The starting design is a nanobody modelled against a RidA family protein from Alphaproteobacteria, with its CDR3 loop making most of the contacts. The structures and outcomes that follow are computed predictions; none comes from an assay.

Target: MERLSSGSTWEERSGYSRAVVSNGFVFVSATAATGQDGEVLCKGDLHGQTRAIFLKLEEVLTRAGSGLDRVVQTRLYITDIARWAEAGRAHAEVFGDARPAMSLVHVLPFLDPDMLIEGELVAAVG

Starting binder: QVQLQESGGGLVQAGESLRLSCAASGGTSSLYAMGWFRQAPGKEREFVASILVKSGKTYAMDFVKGRFTISRDNSKNTLYLQMNSLKPEDTAVYYCAAIDAPPDSIRIDFEQYWGQGTQVTVSS

Predicted complex (target, then binder):
Amino acid sequence: MERLSSGSTWEERSGYSRAVVSNGFVFVSATAATGQDGEVLCKGDLHGQTRAIFLKLEEVLTRAGSGLDRVVQTRLYITDIARWAEAGRAHAEVFGDARPAMSLVHVLPFLDPDMLIEGELVAAVG
Amino acid sequence: QVQLQESGGGLVQAGESLRLSCAASGGTSSLYAMGWFRQAPGKEREFVASILVKSGKTYAMDFVKGRFTISRDNSKNTLYLQMNSLKPEDTAVYYCAAIDAPPDSIRIDFEQYWGQGTQVTVSS
């Protein structure tokens, strides 16, 4: 079993790994659409935030020996359920033929209301 | 390390107002966001309102919008919640919370600084 870190102090503070590789799969922790300096990306743009999240997750998958084409499950957490179609379109654009199992979950807002959505995934390794 | 202390709670009649304060100390120059949560007996803690420290941008849940106003005095590192037109359903312990960096995961990054809470009781 291998644990991957992104170097974030949040991982230690909250007791989690960026991703865990086990039994031929990589499990990637829920991730927000934040940039290198911690600033929220694509403010007000749910579709853009969804794409940005998957770009961040792709980097983690590459480190685990996986890729977006090997994703088997996604879960998205959205603060405004009325905008579900925007998240769905971004997901379809990213995954295309991979067609992972998908869940979309309505959640309450956070201290930073510009954070509209976050995502997690599981992918096959190898 | 950030320490938070709430004050201003009490017993009031429906329709009256209260102003809650939350004094922050211990490294407050690094705060990213502050906010108010509340917890009624037998219920889960729920988000009420927040403010981004740097920009001053605020947000309040619909159930308090137009009645509660969040603000912050940067010079005193003090967060306020002005609660007007109080209703019996606003009865709860009100908690001040803060984070000192944007979270990587909104679902997982629960390590926030919390105050001890202040009781607000609204009688009918």

Residues are numbered sequentially along each chain, not by an antibody scheme. CDR3 lies against the target's helical residues W10 and R13 and reaches its strand residues Y77 and E118. CDR1, CDR2 and framework residue F37 meet a target loop running from L111 to D114. This design is the current lead.

In comparison to the current lead, the mutant carrying D100L/D109N shows a large loss of predicted affinity. In CDR3, D100 forms a salt bridge with the target's R13, while D109 only grazes its W10. The mutant cannot be placed reliably. Losing the charge pair is a plausible cause, but neither mutation is tested alone.

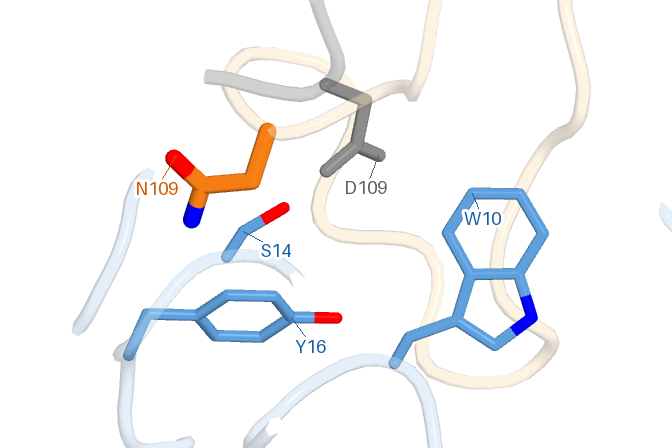
D109N near target W10, S14 and Y16, with the old side chain gray, the new one orange and target residues blue. Each close-up shows one of several predicted models, with close polar atoms joined by dashes; the text follows the consensus of the predictions, so the two can differ.

The G35F mutant is a far weaker predicted hit than the current lead. G35, in CDR1, just brushes the target's L111, and with phenylalanine no dependable binding mode emerges. A site occupied by glycine may have no room for a ring.

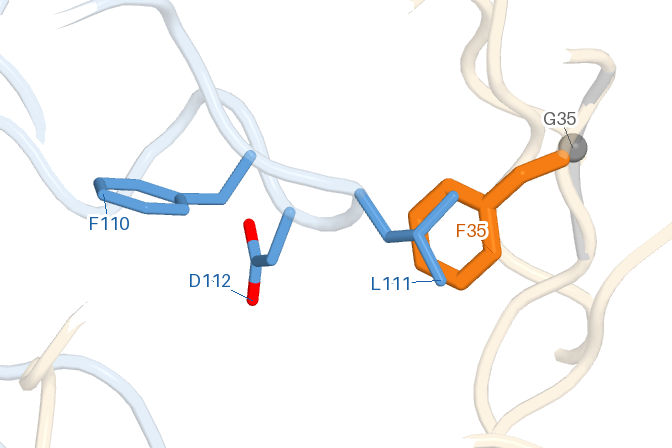
G35F laid onto the earlier design's pose, with target F110, L111 and D112.

Under R107K, the modelled interface is neither stronger nor weaker. R107, in CDR3, rests on the target's Y77 and E118 and hydrogen-bonds to E118 through its backbone. Lysine scarcely reaches E118, while framework F47 picks up the target's P109. Arginine's contacts appear dispensable, and the lead keeps it only because nothing is gained.

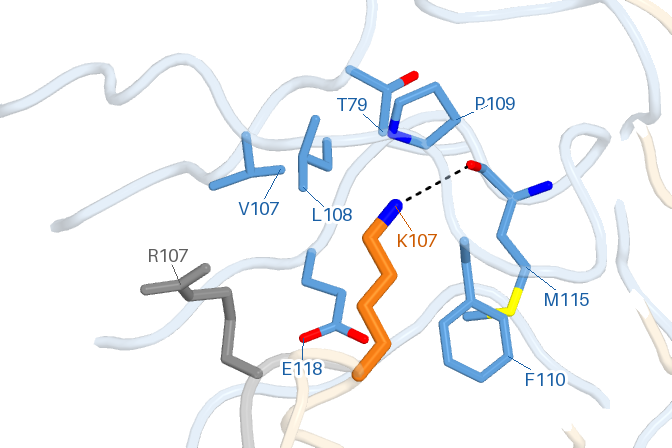
R107K with target V107, F110, M115 and E118 among its neighbors.

Against the current lead, R107P shows essentially no change in predicted affinity. Proline makes only glancing contact with the target's Y16 and A30. The binder's S105 and I106 lose their hydrogen bonds to target E118, and F37 leaves target L111, though F47 again finds target P109. Position 107 seems to need neither a charge nor a backbone NH.

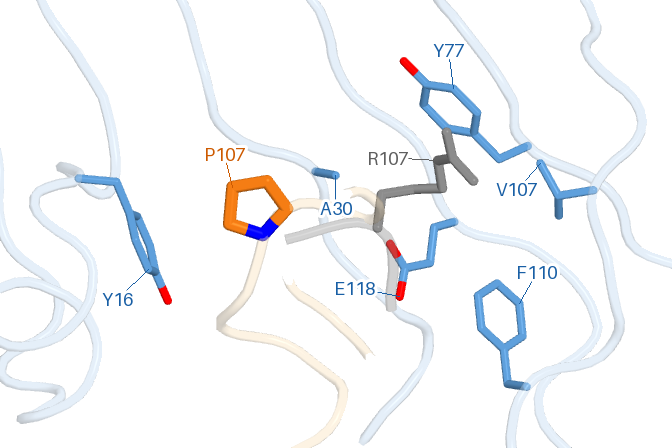
R107P with target Y16, A30, Y77 and E118 among its neighbors.

The D104G mutant is predicted to be a much weaker hit. D104, in CDR3, hydrogen-bonds to the target's S8, lies against its W10 and pairs backbone to backbone with its A32. With glycine, the model finds no convincing placement. Removing the side chain probably both costs an anchor and loosens the loop.

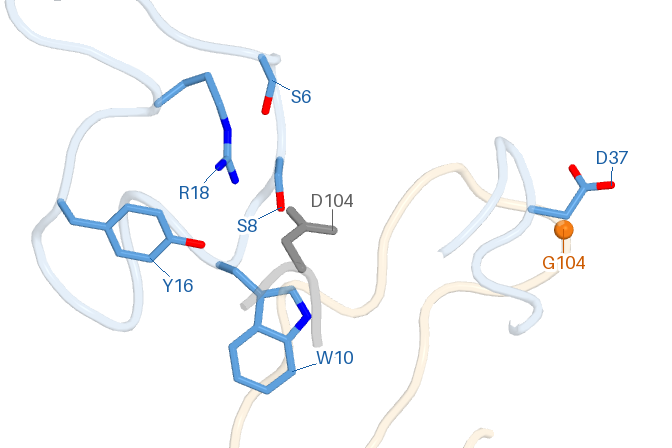
D104G laid onto the earlier design's pose, with target S8, W10, Y16 and R18.

Under L52S/Y59M, the predicted interface becomes stronger. In CDR2, leucine's contact with the target's D112 gives way to a serine hydrogen bond to its D114. Methionine keeps tyrosine's contact with target P113 and adds P109. The binder's K54 gains a salt bridge to target E39, although K57 loses its own to D114. A polar group beside aspartates and a flexible nonpolar chain over prolines both make chemical sense, but the credit cannot be divided. This mutant becomes the current lead.

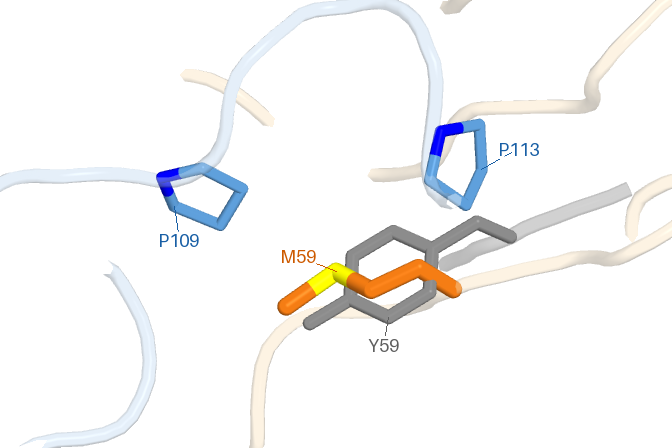
Y59M with target P109 and P113.

Compared with the new lead, A101F shows a loss of predicted affinity. The small CDR3 alanine sits against the target's W10, whereas phenylalanine only skims W10 and R13. The K54 salt bridge to target E39 also disappears. The ring apparently cannot settle where a methyl group fits.

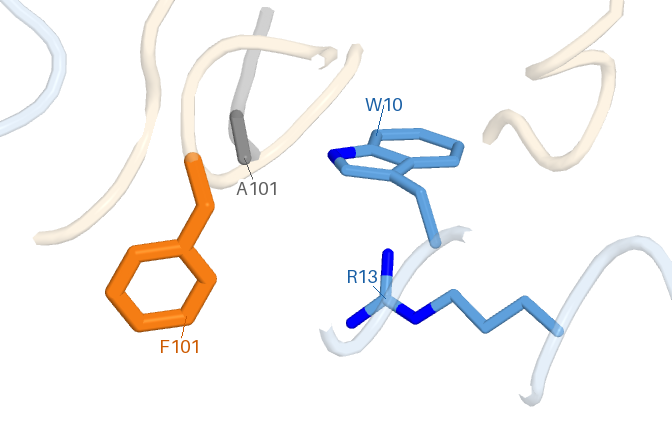
A101F with target W10 and R13.

The M59N/P102T mutant is a weaker predicted hit than the current lead. Asparagine still touches the target's P109 and P113, but is more polar than methionine. In CDR3, threonine trades proline's backbone hydrogen bond to target W10 for a bond to the backbone of target G38. Elsewhere, K54 loses target E39 and D104 loses target Y16. Either mutation could be responsible.

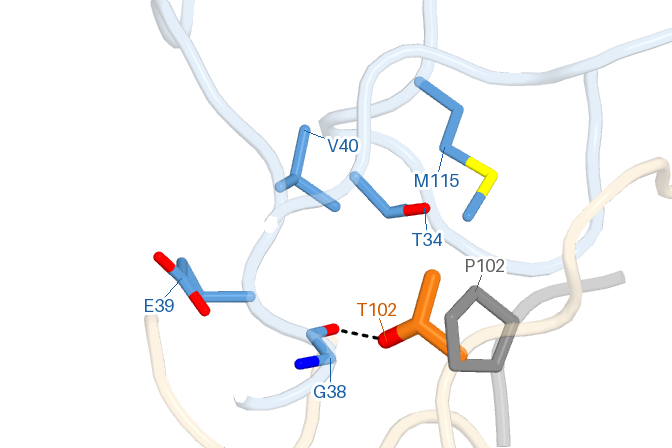
P102T with target T34, G38 and M115 among its neighbors.

Under P103Q, the interface is predicted to grow stronger. Proline at this CDR3 position simply leans on the target's M115, while glutamine hydrogen-bonds to the backbone of its L111. The longer side chain and its amide probably satisfy a polar group that proline cannot. P103Q joins the current lead.

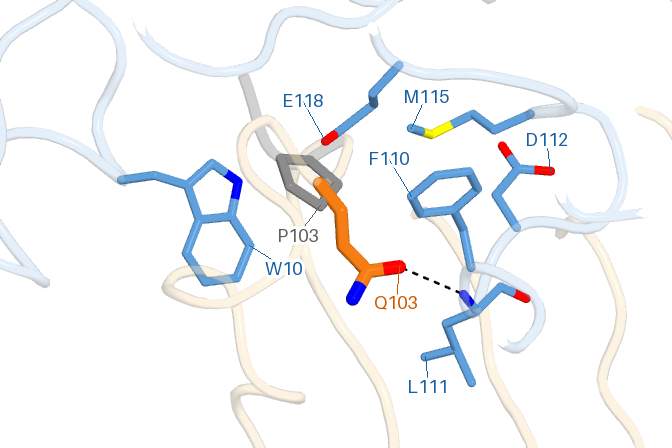
P103Q with target W10, L111 and M115 among its neighbors.

Relative to that lead, E111W shows a steep loss of predicted affinity. The binder's E111, in CDR3, lies against the target's L111, and the tryptophan mutant has no trustworthy pose. A hydrophobic neighbor does not guarantee space for an indole ring, although the lost charge may matter too.

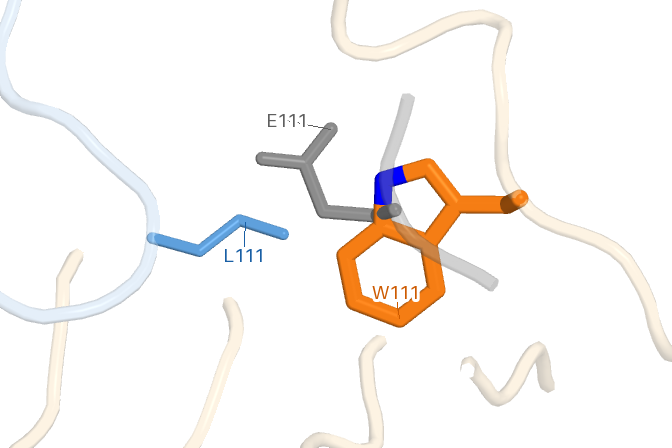
The binder's E111W with target L111.

The I108V mutant is a comparable hit to the current lead in the predictions. Neither residue at this CDR3 position holds a consistent target contact in this comparison, so trimming one carbon presumably costs little. The lead retains isoleucine.

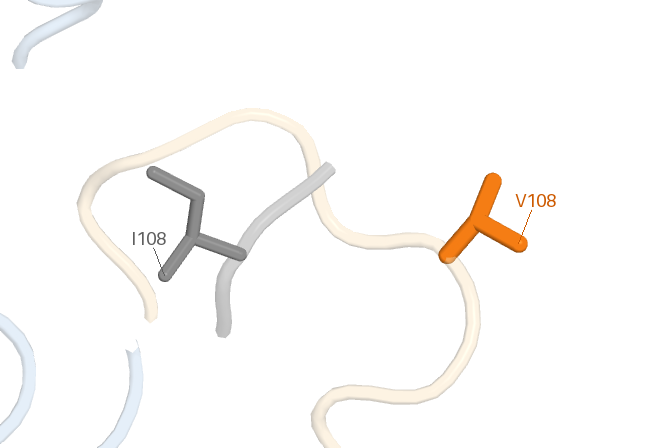
I108V, with the old binder laid onto the new pose and no target residue close enough to draw.

Under S50L, the modelled interface becomes far weaker. S50, in CDR2, nestles against the target's L111 and hydrogen-bonds to its backbone. Leucine's side chain cannot make that bond, and the mutant finds no reliable position. The likely problem is a nonpolar group facing a polar backbone.

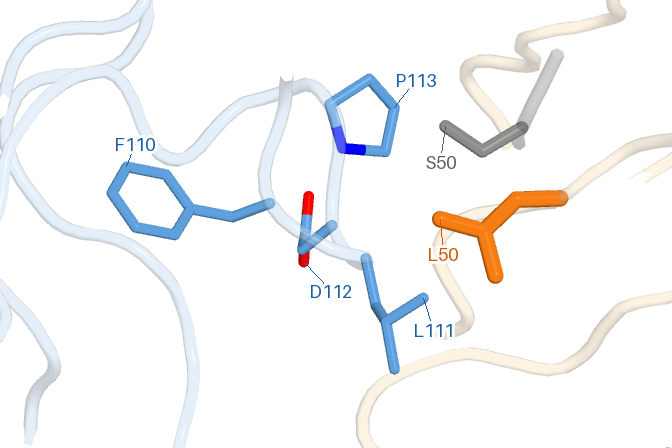
S50L with target F110, L111, D112 and P113.

Next to the current lead, S50N/I51L shows about the same predicted affinity. Asparagine hydrogen-bonds to the target backbone at both F110 and L111, while residue 51 stays at the fringe of target L111 and P113. Asparagine is close to leucine in size, which suggests that polarity matters more than bulk at position 50. The lead is unchanged.

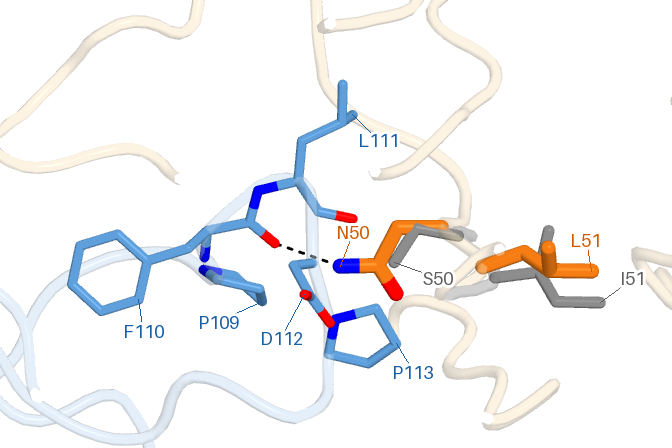
S50N/I51L with the target loop from P109 to P113.

The K57L mutant is a far weaker predicted hit. Lysine and leucine at this CDR2 position both lie against the target's P113 and D114, so the contacts do not explain the drop. One possibility is that a purely nonpolar side chain is a poor neighbor for aspartate.

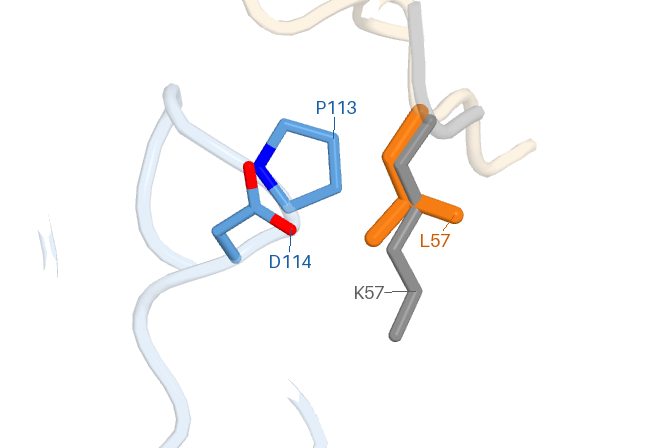
K57L with target P113 and D114.

Under I106D, the predicted interface becomes weaker. I106, in CDR3, sits among the target's Y77, F110 and E118. Aspartate instead forms salt bridges with the target's R18 and K56, and the pose shifts. The binder's I99 and P102 lose target W10, and D104 loses target S8. The new charge pairs apparently do not repay the lost packing and anchors.

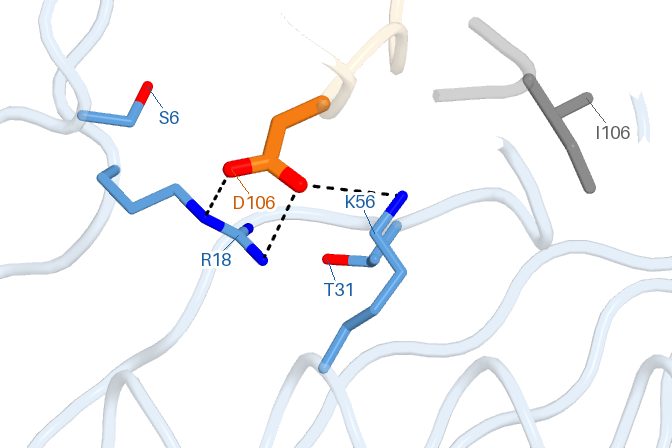
I106D, with the old binder laid onto the new pose, and target S6, R18, T31 and K56.

In comparison to the current lead, K57H shows a gain in predicted affinity. Where lysine merely rests on the target's P113 and D114, histidine hydrogen-bonds to D114. The binder also adds contacts from S52 to target P113, S55 to target K43, and its own F110 to target W10. Together with the leucine result, this suggests that position 57 benefits from a well-placed polar partner for D114. K57H is carried forward.

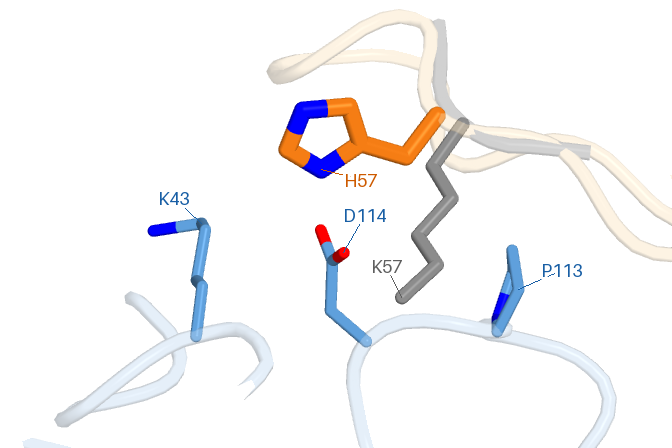
K57H with target K43, P113 and D114.

The I106M mutant is a comparable predicted hit to the current lead. Methionine keeps isoleucine's contacts with the target's Y77, F110 and E118, adding V107 and a backbone hydrogen bond to E118. However, the binder's F110 leaves target W10 and its E111 leaves target L111. Either hydrophobic side chain seems acceptable, and isoleucine stays.

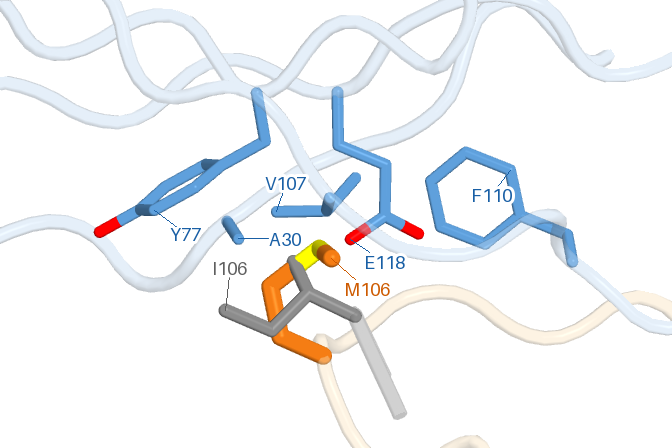
I106M with target Y77, V107, F110 and E118 among its neighbors.

The best design overall carries L52S/K57H/Y59M/P103Q. It is predicted to bind far better than the starting design, though its modelled interface is only moderately confident.

Final binder: QVQLQESGGGLVQAGESLRLSCAASGGTSSLYAMGWFRQAPGKEREFVASISVKSGHTMAMDFVKGRFTISRDNSKNTLYLQMNSLKPEDTAVYYCAAIDAPQDSIRIDFEQYWGQGTQVTVSS

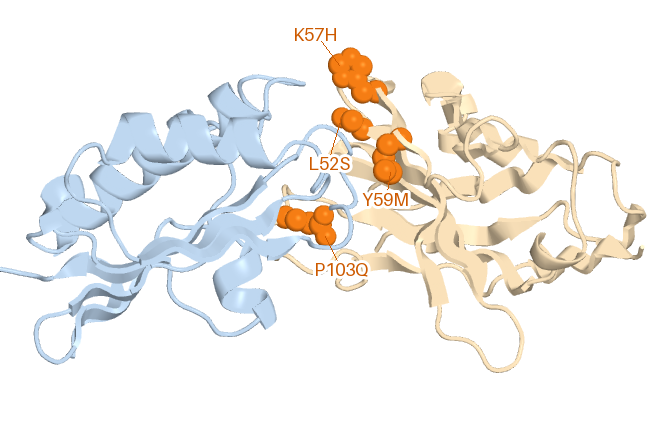
The final complex, with the target pale blue, the binder pale orange and the side chains that differ from the start as orange spheres.

The predictions favor a binder that holds two regions of this target. Along the target loop from P109 to D114, they favor hydrogen-bonding side chains: serine or asparagine at binder position 50 and glutamine at 103 for the backbone, and histidine at 57 for D114. Serine at 52 and methionine at 59 are supported as a pair. Around the target's W10 and R13, they favor a small residue at binder position 101 and aspartate at 104, with D100 and P102 worth keeping on less direct evidence. Binder position 106 suits a hydrophobic side chain against the target's Y77 and F110, while 107 and 108 tolerate the changes tried.

The predictions disfavor large aromatic rings at binder positions 35, 101 and 111, leucine at 50 or 57, glycine at 104 and aspartate at 106.